The starting design is a 120-residue nanobody set against a largely helical face of a phosphotyrosine protein phosphatase I domain-containing protein from Listeria. It uses its framework as well as its three binding loops, the CDRs. All structures and binding effects described here are computed, and would need experiments to confirm them.

Target sequence: MNVLFVCTGNTCRSPLAEKILQDLRPDLDVRSAGTRALDGDAISGNSRQILAQMNLPTTHQAKKVTEADIDWADQIYVMTQKHQVELKSLFPKASDKIQLISEDKTDIPDPYGGSIEQYEITYYELKSAISERFL

Starting binder: EVQLLESGGGEVQPGGSLRLSCAASGFTVDDYDMSWYRQAPGKQREWVSVIRTSGRTLYAESVKGRFTISRDNAKNTLYLQMSSLRAEDTAVYYCAREPTRRGSSGGPSWGQGTLVTVKP

Backbone model:
Amino acid sequence: MNVLFVCTGNTCRSPLAEKILQDLRPDLDVRSAGTRALDGDAISGNSRQILAQMNLPTTHQAKKVTEADIDWADQIYVMTQKHQVELKSLFPKASDKIQLISEDKTDIPDPYGGSIEQYEITYYELKSAISERFL
Amino acid sequence: EVQLLESGGGEVQPGGSLRLSCAASGFTVDDYDMSWYRQAPGKQREWVSVIRTSGRTLYAESVKGRFTISRDNAKNTLYLQMSSLRAEDTAVYYCAREPTRRGSSGGPSWGQGTLVTVKP
């Protein structure tokens, strides 16, 4: 099963989600991308630090989401309702497979510009949401 | 065998306080990141708080300033001190041992939960 996580920059939230799910379900094919990512951008320093602290792989290059990524995915998870609206608008034929990662439809806030503590909270929120869907 | 046994739940008035306990066996609580989660009726289980092996504590925004996580290594027990309780805090509260291994983890190890009811 092919799973795609999408956030804005693919440097803060969706790389965390990708590495979390890869660790919990190594049998799945998992990717991440961003609606406004710059290809080849490094993962944010805080997200890299969180992954290292959790003994997860820290390697990542940002990627802007493409139609090929959308077609590849069996399920697409986004971080916020704004992401969901934007991505469904860009790829309307894929609307049925685009969902918020939180089943209770709450947003995962953008930690960009925040402290390491805010990134740690984001990690645990993502891990909780991912665990409920995939475990 | 890893076991987690929660206790201390009950009925309380809004603004009240409760202390939850989680007695652990089969492992040492300070060797793992230890968390509290909660599940309200009809909702998914959500993360509440963690105490990391380093002793650092983190809280979900909804409980920050009202809840305090701690552990007693001599009793091998995790605690959640809850104060200023609100109706929206009504849930089954679960103690969890977070996984430390990569690759083959099935997620946290869970207790059976203890019910906290905050009456209107």

Numbering runs sequentially along each chain, not by an antibody scheme, and residues belong to the binder unless marked as the target's. At the center, target Tyr124 is surrounded by binder Trp47, Val50 and Leu58 and hydrogen-bonds to Asp33. Charged pairs lie around it: Arg52 and Arg56 with target Glu120, Lys64 with target Glu117, and Glu98 with target Lys127. CDR3 also reaches target Asp23 and Asn55. Each trial alters the working design, the best found so far.

The first trial is Ser105Glu in CDR3, where the serine only grazes target Asp23 and Leu24. Predicted binding worsens, and the serine stays. The variant cannot be placed reliably on the target. One possible reason is repulsion between the new carboxylate and target Asp23.

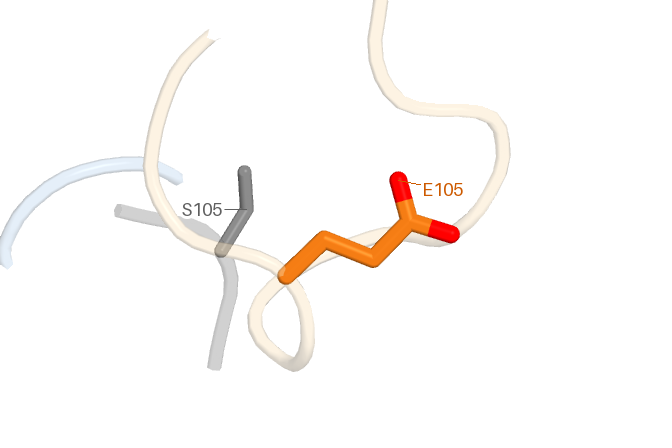
Ser105Glu, with no target residue near enough to draw; close-ups show old side chains in gray, new ones in orange and target residues in blue. These views use one predicted model apiece and draw its polar contacts as dashes; the text goes by what most predictions agree on, which may be fewer bonds.

Next come Arg102Leu and Gly103Gln. Arg102 lies against target Asn55 and Leu56, hydrogen-bonding to the former's backbone, while the Gly103 backbone bonds to target Asp23. The result is a large loss of predicted affinity, with no dependable binding position. Losing arginine's hydrogen-bond donors or glycine's flexibility could each be responsible.

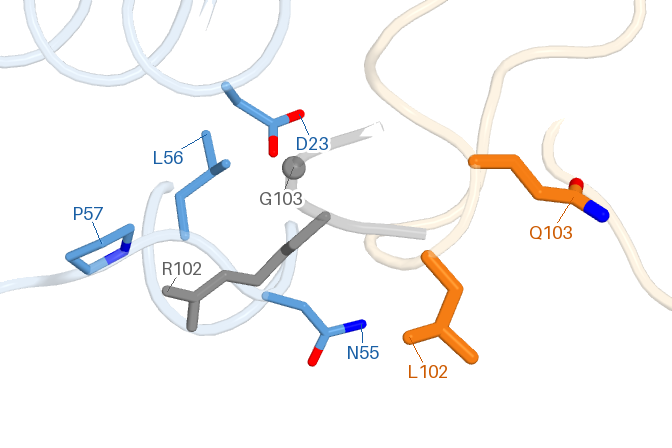
Arg102Leu and Gly103Gln with target Asp23, Asn55, Leu56 and Pro57.

Arg56Asn replaces a CDR2 residue that forms a salt bridge with target Glu120. The change strongly disfavors binding in the model, and no clear complex emerges. Asparagine is short and neutral, so it probably cannot stand in for a long, positive side chain beside this acidic stretch of helix.

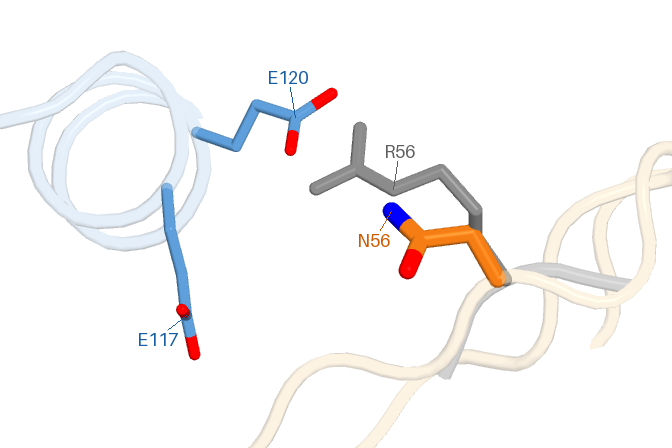
Arg56Asn with target Glu117 and Glu120.

Thr100Ser and Gly107Phe alter two lightly engaged CDR3 positions: Thr100 brushes target Asn55, and Gly107 brushes target Leu24 and Leu135. As modeled, the pair appears to enhance binding, and both changes enter the working design. Ser100 makes no lasting contact, whereas Phe107 settles against target Leu24, Ser131 and Leu135. Covering those leucines with an aromatic ring is a plausible benefit, though neither change is tested alone.

The interface also adjusts elsewhere. Arg45 gains a salt bridge to target Glu132, and the Arg101 backbone bonds to target Asn55 as Arg102 loses its hydrogen bond there. Arg52 comes off target Met54, and Glu98 loses its bridge to target Lys127.

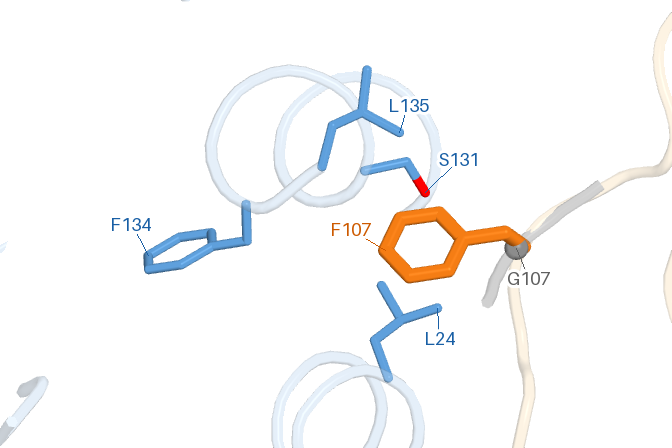
Gly107Phe with target Leu24, Ser131, Phe134 and Leu135.

The next trial combines Ser54Gly in CDR2 with Glu98Asp in CDR3. Ser54 has no consistent partner, and Glu98 now only skims target Tyr124 and Lys127. The resulting binder is predicted to grip more firmly than the working design, so both changes carry forward. Gly54 remains unengaged, while Asp98 restores the salt bridge to target Lys127. The shorter acid may position its charge better, although an effect of Gly54 on loop shape cannot be excluded.

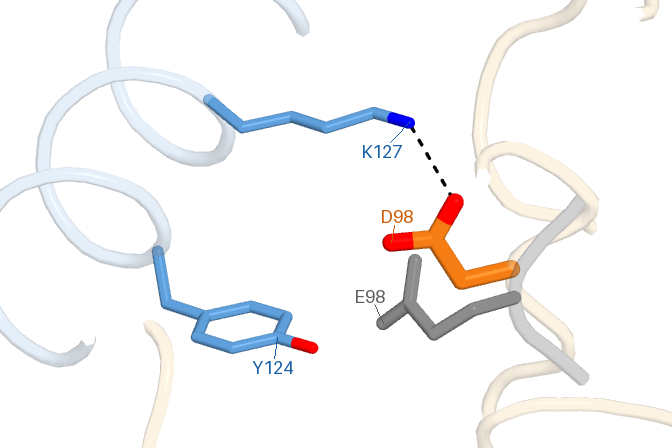
Glu98Asp with target Tyr124 and Lys127.

Arg101His changes a CDR3 residue whose backbone hydrogen-bonds to target Asn55. Predicted binding worsens sharply, and the binder's placement becomes uncertain. Histidine has the same backbone, so that contact alone does not explain the loss.

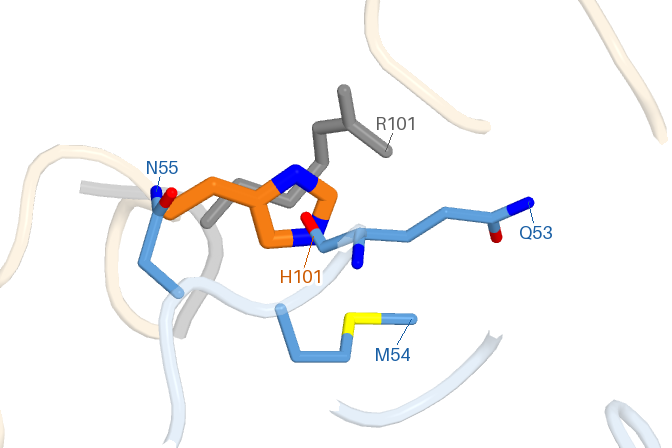
Arg101His with target Gln53, Met54 and Asn55.

Arg101Ser puts a small polar residue at the same backbone contact with target Asn55. Predicted affinity falls steeply, again without a reliable complex. Since both a ring and a small side chain fare badly, arginine's charge or length may help hold the loop in its binding shape.

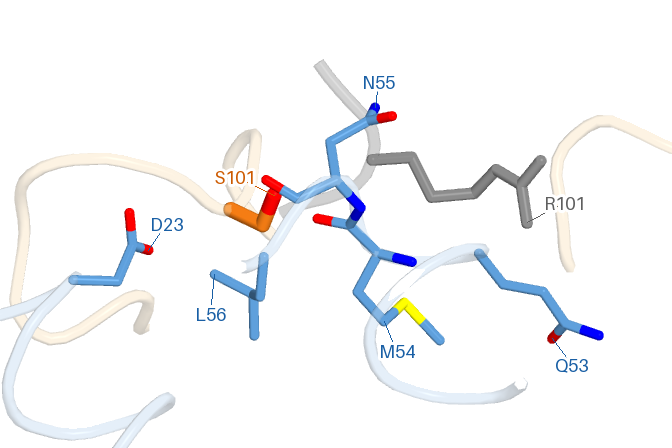
Arg101Ser with target Asp23 and Gln53 through Leu56.

Arg102Gln alters the neighboring arginine, which at this stage has only a glancing contact with target Asn55. The change is computed to disfavor binding heavily and leaves no well-defined arrangement. So faint a contact does not account for this, though positive charge may matter on this part of CDR3.

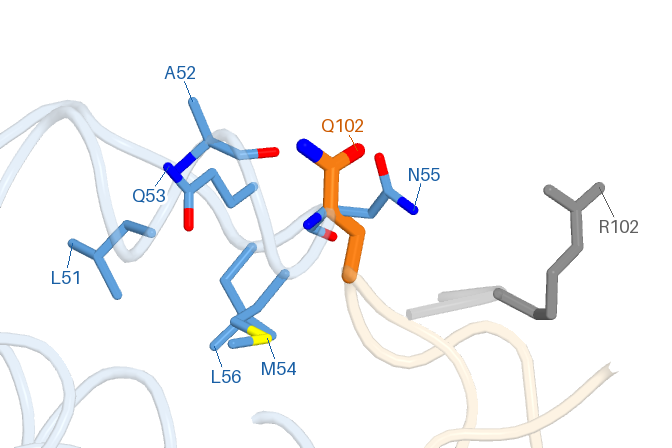
Arg102Gln with target Leu51 through Leu56.

Asp33Tyr and Asp98Phe exchange two acids for aromatics. Asp33, in CDR1, hydrogen-bonds to target Tyr124, and Asp98 pairs with target Lys127. In the model, the combination appears to impair binding severely, and the binder finds no convincing position. Lost polar pairings and crowding are both plausible causes, and the two changes cannot be separated.

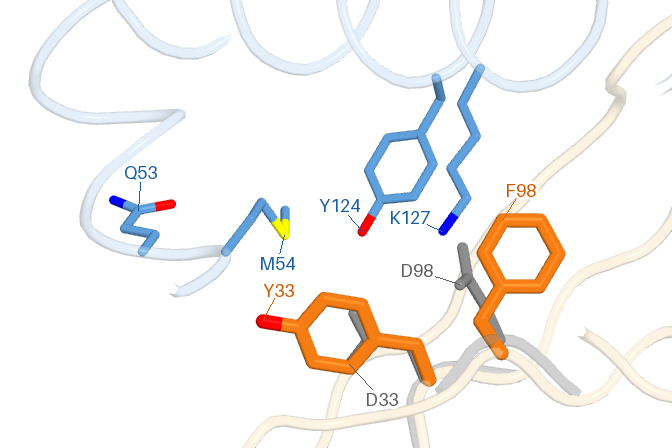
Asp33Tyr and Asp98Phe with target Gln53, Met54, Tyr124 and Lys127.

Tyr59Arg comes together with Phe107Asn. Tyr59, in CDR2, just reaches target Ile121, while Phe107 now rests among target Leu24, Arg25, Ser131, Phe134 and Leu135. This binder is expected to hold far less firmly, and its position is unresolved. A small amide would suit that mostly hydrophobic patch poorly, but Arg59 may also contribute.

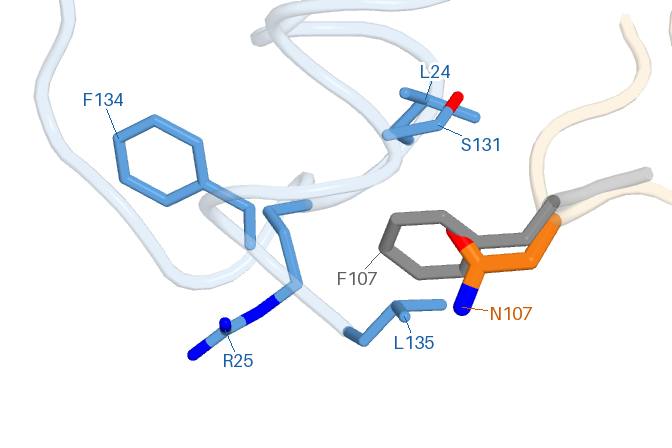
Phe107Asn with target Leu24, Arg25, Ser131, Phe134 and Leu135.

Pro99Gly swaps the most constrained residue for the most flexible, at a CDR3 position with no persistent target contact. Predicted binding improves greatly, and Gly99 joins the working design. It makes no steady contact itself, but other loop residues gain them. The Asp98 backbone hydrogen-bonds to target Lys127, Pro108 leans on that same lysine, and Ser104 forms a backbone-to-backbone hydrogen bond with target Met54. Removing the proline ring probably lets the loop fit the surface more closely, which shows how a residue can shape an interface without being part of it.

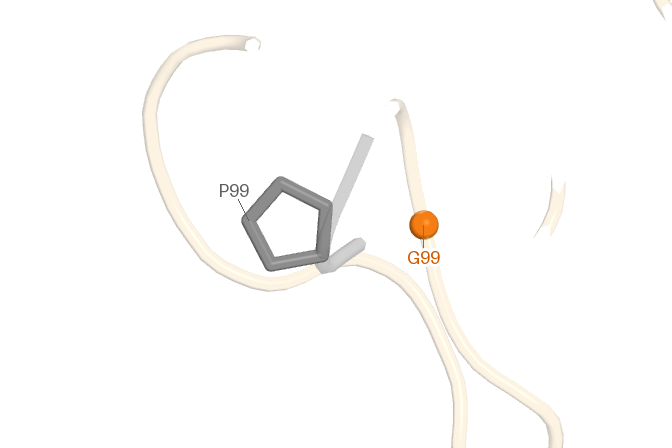
Pro99Gly, with no target residue near enough to draw.

Asp98His is paired with Ser105Gln. Asp98 holds target Lys127 through both side chain and backbone, while Ser105 has no regular partner. The variant shows a large drop in predicted affinity. The binder adopts a different pose, with His98 against target Gln118 and Ile121. Losing the charge pair may release the original arrangement, although Gln105 is not tested separately.

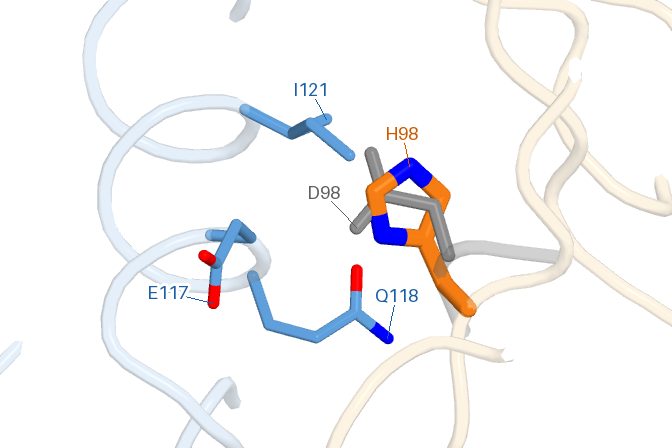
Asp98His with target Glu117, Gln118 and Ile121.

Asp33Ile and Phe107Tyr alter, respectively, the hydrogen-bond partner of target Tyr124 and the ring lying among target Leu24, Phe134 and Leu135. Together they strongly disfavor predicted binding, and no trustworthy complex results. Isoleucine's side chain cannot hydrogen-bond, and tyrosine may push a hydroxyl into nonpolar surroundings. Either could explain the result.

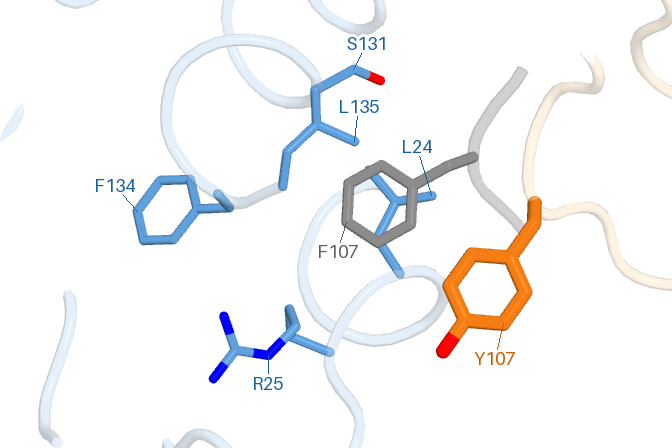
Phe107Tyr with target Leu24, Arg25, Ser131, Phe134 and Leu135.

Ser105Gly removes a side chain that has no steady hold on the target. Modeled binding appears essentially unaffected, so the working design keeps its serine. The Ser104 backbone gains a hydrogen bond to target Lys127, without evident net benefit. The serine side chain seems dispensable, suggesting that glutamate's earlier cost comes from its charge or size.

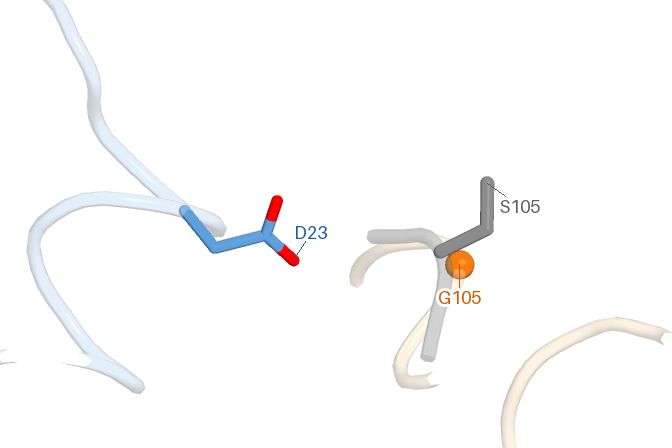
Ser105Gly with target Asp23.

Leu58Arg introduces a charge in CDR2, where leucine lies against target Glu117, Glu120 and Tyr124. The binder is predicted to grip much less firmly. Arg58 does form a salt bridge with target Glu120, but it gives up the contact with target Tyr124. Lys64 also loses its bridge to target Glu117, Arg56 its packing against target Glu120, and Pro108 its packing against target Lys127. That acidic patch already has positive partners, and another probably crowds them while sacrificing useful nonpolar contact.

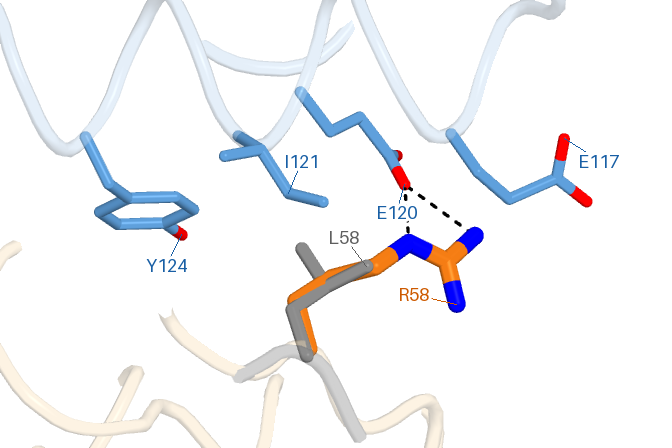
Leu58Arg with target Glu117, Glu120, Ile121 and Tyr124.

Asp33Phe and Val50Asp both change neighbors of target Tyr124, which Asp33 meets with a hydrogen bond and Val50 with nonpolar packing. Computed binding becomes far worse, with no settled placement. The pair reverses the polar and nonpolar roles around the tyrosine, probably mismatching its hydroxyl, its ring or both.

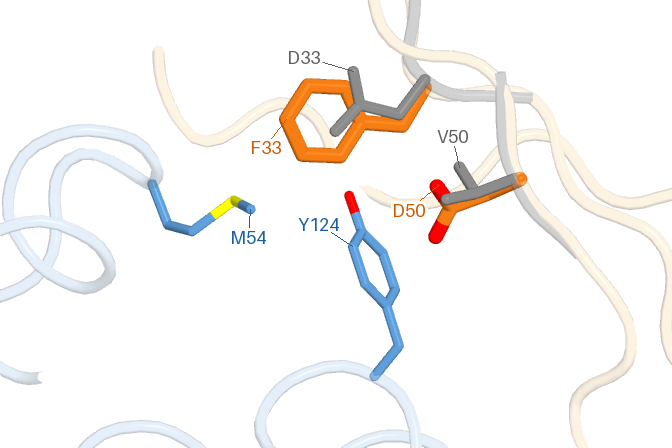
Asp33Phe and Val50Asp with target Met54 and Tyr124.

Gly106Leu adds a side chain where the CDR3 backbone hydrogen-bonds to target Lys127. A large loss of predicted affinity follows. Leu106 keeps that bond and reaches target Asp23 and Leu56, but Ser104 loses its bond to target Met54. Packing also disappears between Tyr37 and target Ser128, and between Arg56 and target Glu120. The added bulk seems to displace the loop and disturb more than it contributes.

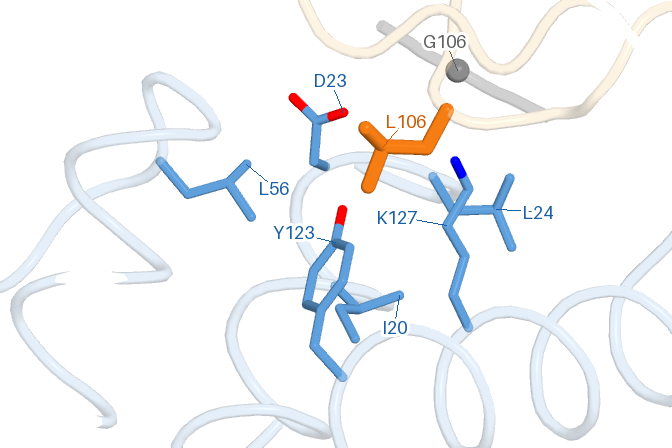
Gly106Leu with target Ile20, Asp23, Leu24, Leu56, Tyr123 and Lys127.

Asp98Trp and Arg102Asn replace the acid paired with target Lys127 and an arginine whose backbone now bonds to target Asn55. The modeled pair appears to impair binding greatly, leaving no credible binding position, and is set aside. Tryptophan cannot supply the salt bridge, and Arg102 is sensitive to replacement on its own, so either change may be responsible.

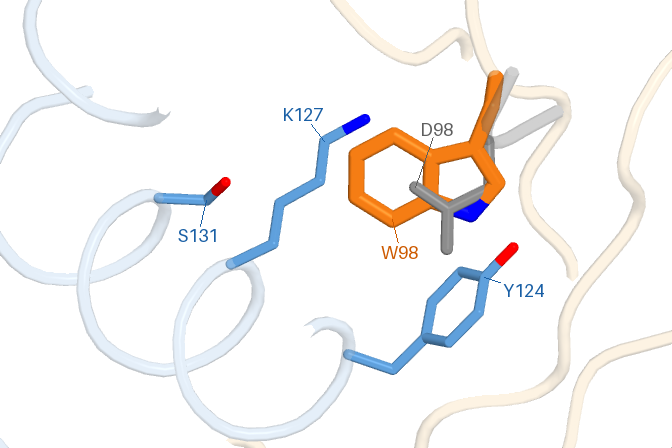
Asp98Trp with target Tyr124, Lys127 and Ser131.

The best design overall carries Ser54Gly, Glu98Asp, Pro99Gly, Thr100Ser and Gly107Phe. It is predicted to bind far better than the start, and its interface is modeled with confidence.

Final binder: EVQLLESGGGEVQPGGSLRLSCAASGFTVDDYDMSWYRQAPGKQREWVSVIRTGGRTLYAESVKGRFTISRDNAKNTLYLQMSSLRAEDTAVYYCARDGSRRGSSGFPSWGQGTLVTVKP

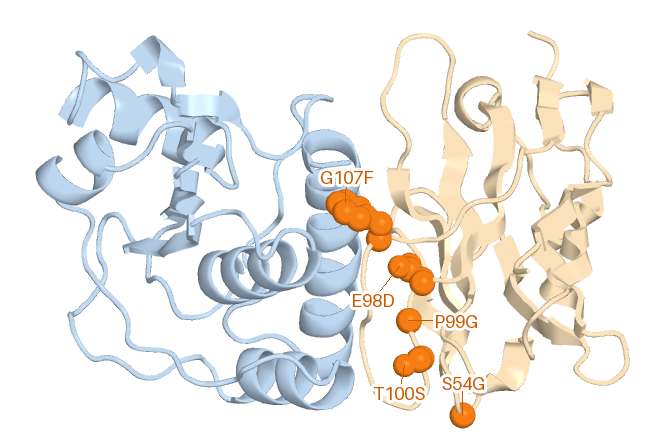
The final complex, with the target in pale blue, the binder in pale orange and side chains that differ from the start as orange spheres.

The predictions favor a binder that surrounds target Tyr124 with nonpolar side chains at positions 47, 50 and 58 and offers it a small hydrogen-bonding partner at 33. Of these, only Leu58 is tested alone. The acidic target residues Glu117, Glu120 and Glu132 are met by binder Lys64, Arg52, Arg56 and Arg45, with the most direct evidence for Arg56.

In CDR3, the predictions favor aspartate at 98 facing target Lys127, and phenylalanine at 107 on the patch around target Leu24 and Leu135, though both preferences rest on paired changes. Single changes support glycine at 99 and 106 and arginine at 101 and 102, in a loop that holds target Met54, Asn55 and Lys127 largely through its backbone. They argue against proline at 99, an acid at 105, bulk at 106 and another positive charge at 58, where a new salt bridge comes at the expense of contacts already in place.